# Antibody Fv substitutions against a YCII-related domain

The target was a YCII-related domain-containing protein from Pseudomonadota.

Target sequence: MFVVSMAMTGQMDKAKAHMAGHNAWVKQGVDDGVFVLVGNLKPGPGGCLFAVNVDREALDARIATDPFVSEGIVAVEVTETVIHTADKNLQFLEGK

Starting Fv, numbered sequentially along each chain: VH: QVQLQESGPGLVKPSETLSVTCTVSGGSVTDPYYSRGWIRQPPGKGLEWIGSIDYKRFTFYNPSLKSRVTISVDTSKNQFSLKLSSVTAADTAVYYCARAYTEYFFYPDPGTLQQFDHWGQGTLVTVSS VL: DIQMTQSPSTLSASVGDSVTITCRASQSVINSVAWYQQKPGKAPKLLIYKASSLQSGVPSRFSGSGSGTEFTLTISSLQPDDFATYYCQQSYGFEVTFGQGTKLEIK

All structures and binding outcomes here were computational predictions, and none was measured.

## Heavy-chain F106Q

In the starting design, the first reference, F106 of CDR-H3 lay against target M6, M8, H22, G46, G47, F68 and V74. Glutamine left predicted binding about unchanged and was not kept. It covered less surface but preserved a backbone hydrogen bond to N40 and added a bond to G47's backbone, which may have compensated.

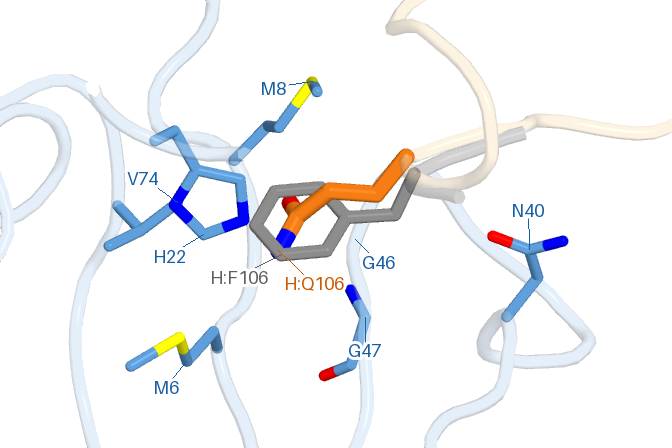
Heavy-chain F106Q near target H22, N40 and G47, with the old side chain gray, the new orange and target residues blue. Here and below, any dashes link polar atoms that lie close in one sampled model; the description keeps to bonds found in a majority of the models.

## Heavy-chain E103I + F105W + F106S + P108L

E103 and F105 grazed target K42 and N40, F106 occupied its pocket, and P108's backbone bonded to N23. This mutant was predicted to weaken binding. The pose shifted, W105 took over part of the pocket, and the N23 bonds disappeared, suggesting that the rearranged loop fitted less well.

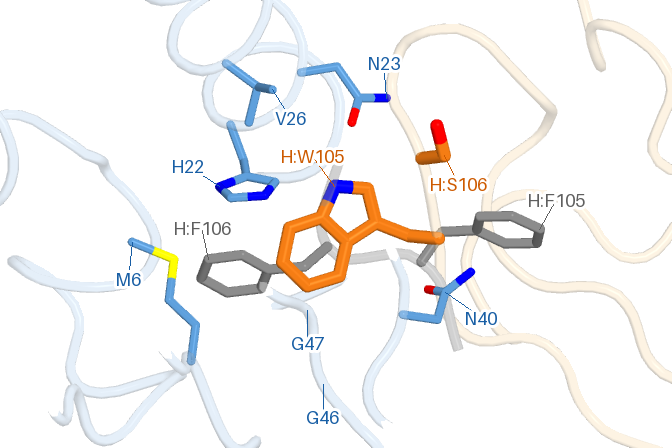
Heavy-chain F106S + F105W near target M6, H22 and N40, with the old binder laid onto the new pose.

## Heavy-chain P108K

P108 held target helix residue N23 through a backbone hydrogen bond. With lysine, the modelled interaction got stronger, and this mutant became the reference. That bond remained, while F106 gained a backbone bond to H22 and Y107 settled against N23, though other bonds were lost. Removing proline's constraint probably let the loop reseat.

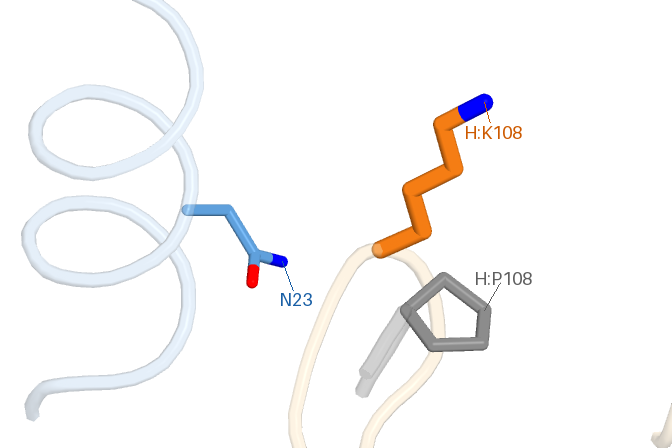
Heavy-chain P108K beside target N23.

## Heavy-chain Y33D + F105Y + G111L + T112I

Y33 brushed target K42 and P43, F105 brushed N40, and G111 and T112 had no lasting contacts. The combination was expected to enhance affinity and became the reference. L111 reached M19 and I112 reached M12. Covering these methionines with aliphatic side chains plausibly helped, although no substitution was tested alone.

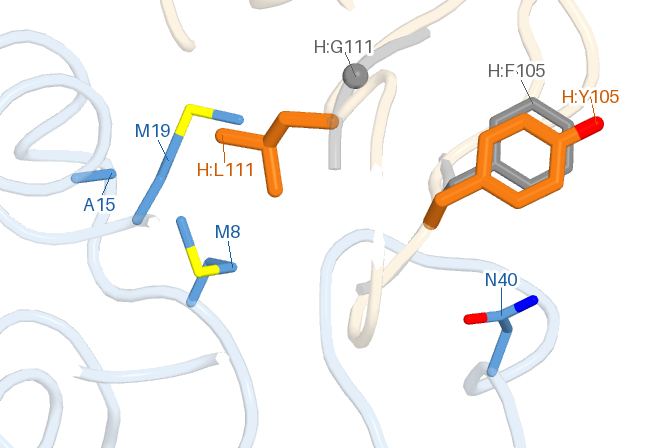
Heavy-chain G111L + F105Y near target A15, M19 and N40.

## Heavy-chain Y55V + F58T + Y107E + K108Y

In CDR-H2, Y55 covered target P43 and G44, and F58 covered M8–G10, M12 and P45. Y107 lay along N23, V26, K27 and V38, while K108 bonded to N23. Predicted binding weakened sharply. No reliable pose emerged, perhaps because aromatic contacts were stripped from both loops together.

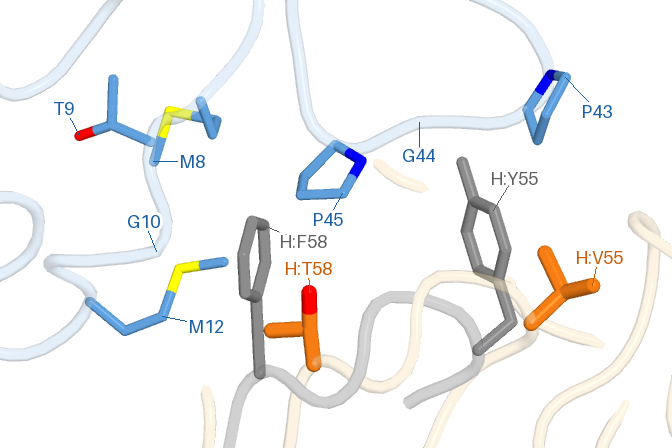
Heavy-chain F58T + Y55V near target M8, M12 and P43–P45.

## Heavy-chain D33Y + F106L + L111E + Q115R

D33 and Q115 stood clear of the target, F106 sat in its pocket, and L111 touched M19. The modelled interaction got much weaker. L106 kept its backbone bonds but covered less surface, E111 made no stable contact, and I112 left M12. Lost nonpolar packing was a likely cause.

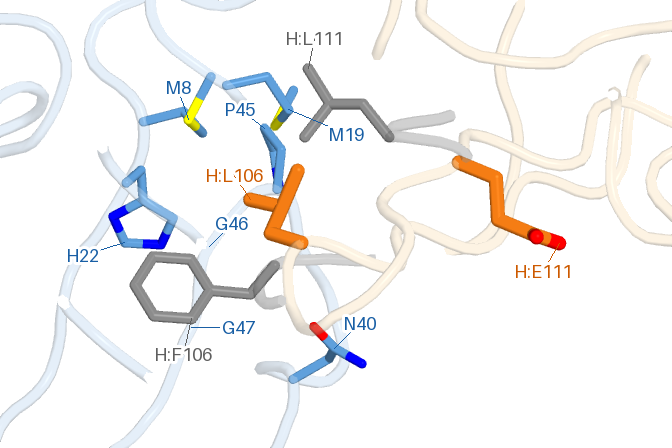
Heavy-chain F106L + L111E near target M8, M19 and H22.

## Heavy-chain D54L + K56T + F58L + L111G

D54 and K56 skirted target P45, F58 bridged M8–G10 and P45, and L111 met M19. A large drop in affinity was predicted. L54 gained P45, but L58 retained only T9 and M12, and positions 56, 111 and 112 disengaged. The smaller side chains probably left too much uncovered.

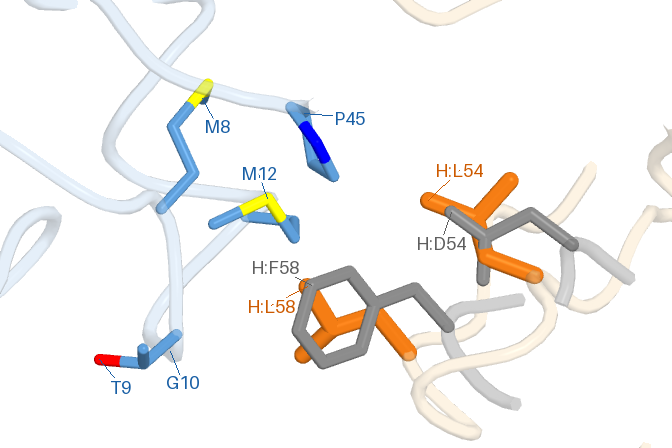
Heavy-chain F58L + D54L near target T9, M12 and P45.

## Light-chain S53N

S53, in CDR-L2, had no persistent target contact. Expected affinity stayed about the same, as did the reference. Asparagine made no contact either, consistent with a position outside the interface.

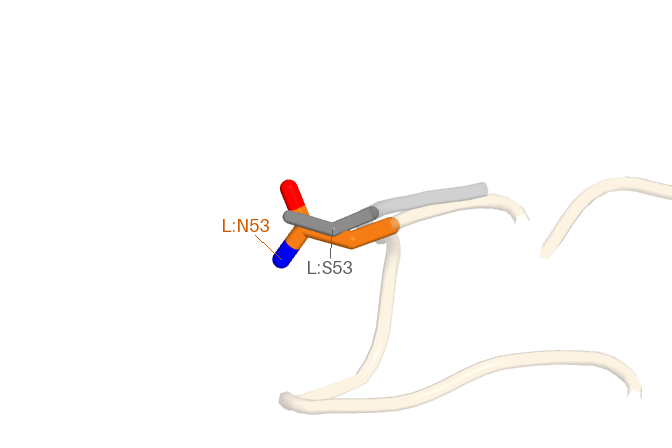
Light-chain S53N, with no target residue close enough to draw.

## Heavy-chain Y101R + Y105R + Y107V + light-chain F94L

Y101 was free, Y105 grazed target N40, Y107 spanned N23, V26, K27 and V38, and light-chain F94 touched M12, D13 and K16. These substitutions were expected to reduce affinity. V107 reached only V26, L94 lost D13, and neither arginine found a new partner. Reduced aromatic coverage may have been responsible.

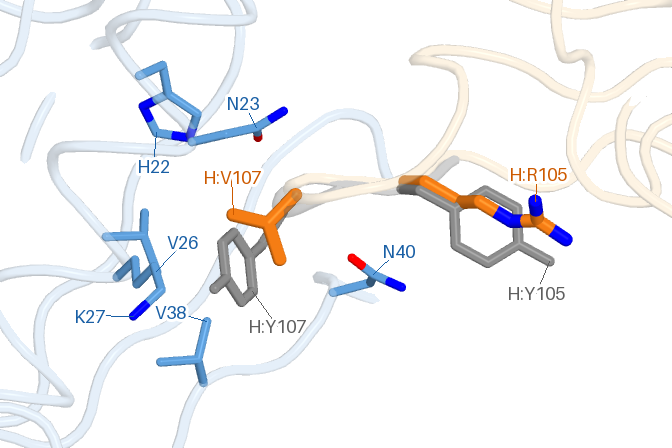
Heavy-chain Y107V + Y105R near target V26, V38 and N40.

## Heavy-chain D54N + P110G + D117T + light-chain G93E

D54 lay at the edge of target P45, and the other positions had no consistent contacts. The mutant was predicted to strengthen binding and became the reference. Light-chain E93 rested against K16 and M19 and formed a salt bridge with K16, while heavy-chain F106 gained V38. The charge pair was a plausible contributor, though the substitutions arrived together.

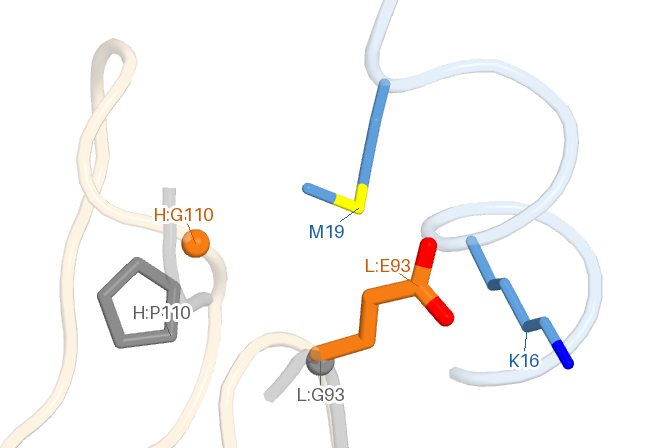
Light-chain G93E + heavy-chain P110G near target K16 and M19.

## Heavy-chain Y55I

Y55 lay over target P43 and G44 and hydrogen-bonded to G44's backbone. This substitution alone was predicted to weaken binding greatly. Isoleucine lost those contacts, and heavy-chain I112 slipped off M12. The target loop apparently needed tyrosine's reach, flat ring or hydroxyl.

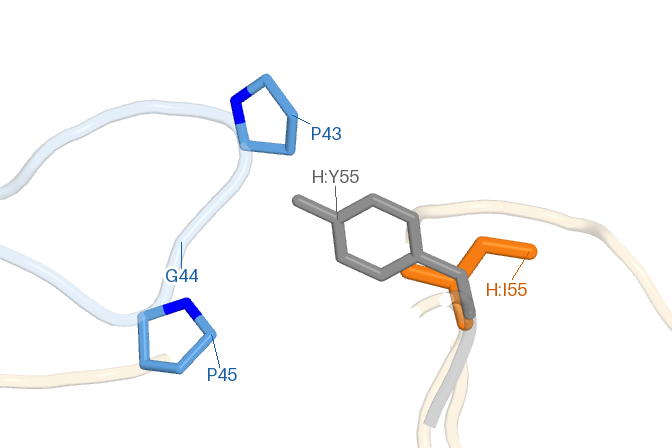
Heavy-chain Y55I beside target P43, G44 and P45.

## Heavy-chain F58L + Y104V + Y105T + F106N

F58 and Y104 both leaned on target P45, Y105 brushed N40, and F106 filled its pocket. Expected affinity fell steeply. The complex could not be placed with confidence, so the removal of so many rings was only a possible explanation.

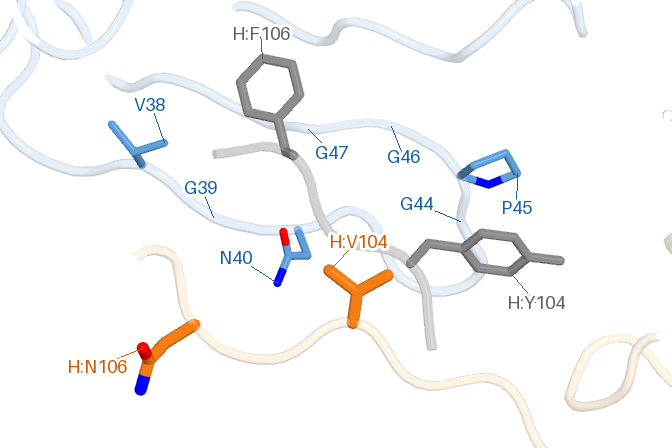
Heavy-chain F106N + Y104V near target N40 and G44–G47, with the mutant laid onto the earlier pose.

## Heavy-chain N54L + K56N + F106L + light-chain E93W

N54 and K56 bordered target P45, F106 reached M6, H22, V38 and L49, and light-chain E93 paired with K16. The modelled interaction became far weaker. W93 still touched K16 and M19 but could not form the salt bridge, and L106 moved toward M8 and F68. Either change could have contributed.

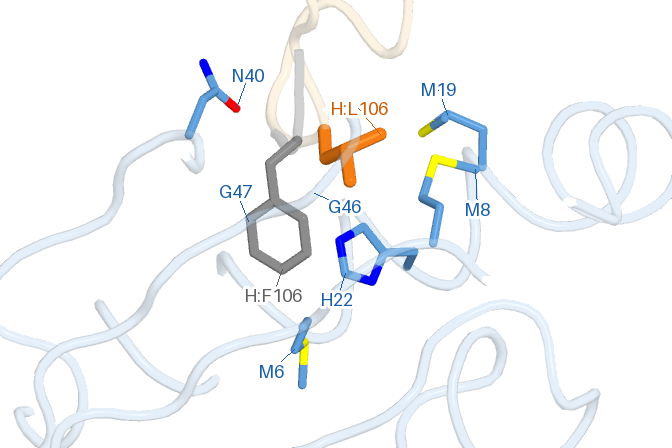
Heavy-chain F106L near target M6, M8 and H22.

## Heavy-chain T59N + Y104K + Y105R + light-chain F94I

T59 and Y105 lightly touched target M12 and N40, Y104 covered G44 and P45, and light-chain F94 covered M12, D13 and K16. Binding was predicted to weaken severely. No dependable pose was found, leaving the cause unresolved.

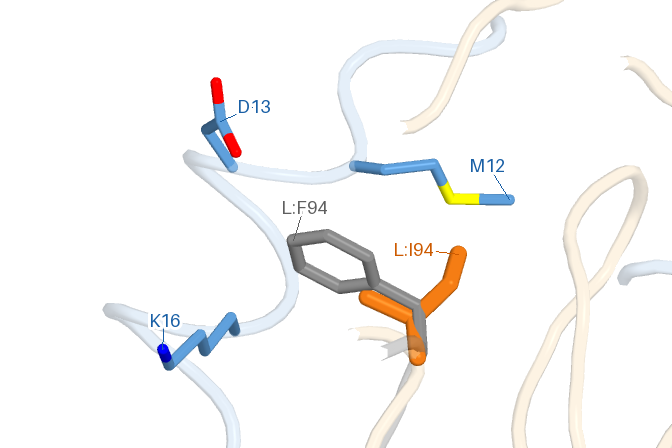
Light-chain F94I near target M12, D13 and K16, with the mutant laid onto the earlier pose.

## Heavy-chain Y107F

Y107 rested on target N23, V26, K27 and V38. Removing its hydroxyl was expected to reduce affinity substantially. F107 left N23 and K27 for G39 and G47–L49, while heavy-chain F106 lost V38, L49 and its H22 bond. The hydroxyl may have kept the ring by the polar helix residues, where it did not displace its neighbour.

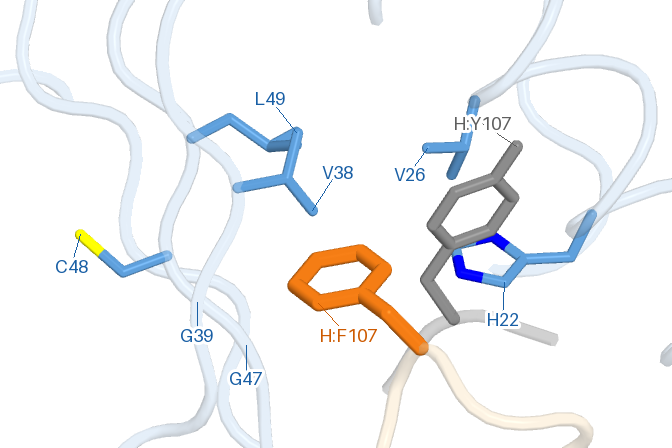
Heavy-chain Y107F near target V26, V38 and L49.

## Light-chain E93L

E93 touched target M19 and formed a salt bridge with K16. With leucine, the modelled interaction got weaker. L93 kept M19 but lost K16, supporting a role for negative charge here.

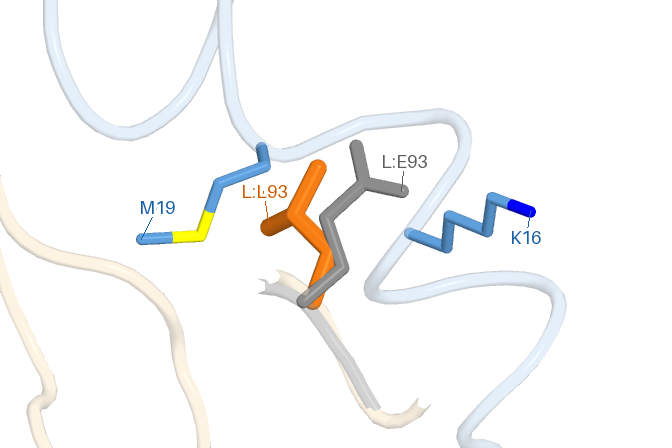
Light-chain E93L beside target K16 and M19.

## Heavy-chain F58I + T59N + Y104I + L111V

F58 covered target M8–G10 and P45, T59 grazed M12, Y104 covered G44 and P45, and L111 met A15, M19 and F68. The mutant was predicted to weaken binding markedly. I58 lost M8 and T9, I104 lost G44, and V111 disengaged. New hydrogen bonds to N40 and K42 apparently could not offset the lost packing.

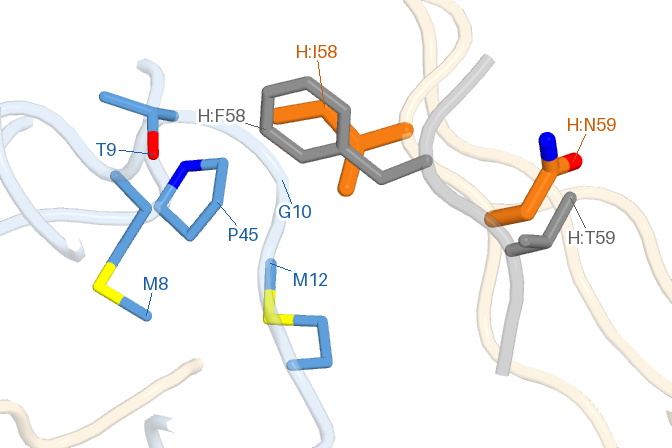
Heavy-chain F58I + T59N near target M8–G10, M12 and P45.

## The final reference

The best design carried heavy-chain Y33D + D54N + F105Y + P108K + P110G + G111L + T112I + D117T and light-chain G93E. It was predicted to bind far more strongly than the start, with a confidently modelled interface.

Final sequence: VH: QVQLQESGPGLVKPSETLSVTCTVSGGSVTDPDYSRGWIRQPPGKGLEWIGSINYKRFTFYNPSLKSRVTISVDTSKNQFSLKLSSVTAADTAVYYCARAYTEYYFYKDGLILQQFTHWGQGTLVTVSS VL: DIQMTQSPSTLSASVGDSVTITCRASQSVINSVAWYQQKPGKAPKLLIYKASSLQSGVPSRFSGSGSGTEFTLTISSLQPDDFATYYCQQSYEFEVTFGQGTKLEIK

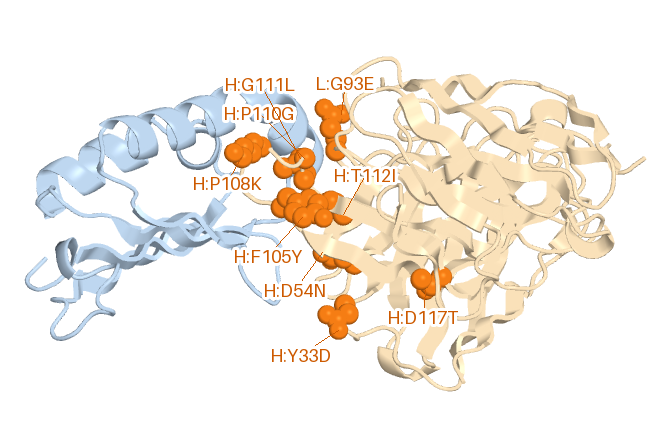
The final complex, with the target pale blue, the binder pale orange and side chains differing from the start as orange spheres.

## What the target wanted

The predictions favored aromatic residues over the target's M8–G10 and P43–P45 segments: heavy-chain Y55, F58 and Y104. Only Y55 was tested alone, but every mutant replacing any of them fared much worse.

In CDR-H3, they favored tyrosine at 107 and a residue at 106 that filled the pocket while making a backbone bond to target N40. Phenylalanine served there, and glutamine matched it in the starting design. Lysine was preferred to proline at 108. Heavy-chain L111 and I112 suited target M19 and M12, though their separate contributions were unresolved.

Target K16 favored an acidic partner at light-chain 93, alongside light-chain F94 and E95. Heavy-chain K66 paired with target D13 in both the starting and final models but was never varied.

The predictions argued against shrinking the interface aromatics, shortening or charging heavy-chain L111, and trading heavy-chain Y107's hydroxyl or light-chain E93's charge for extra hydrophobicity.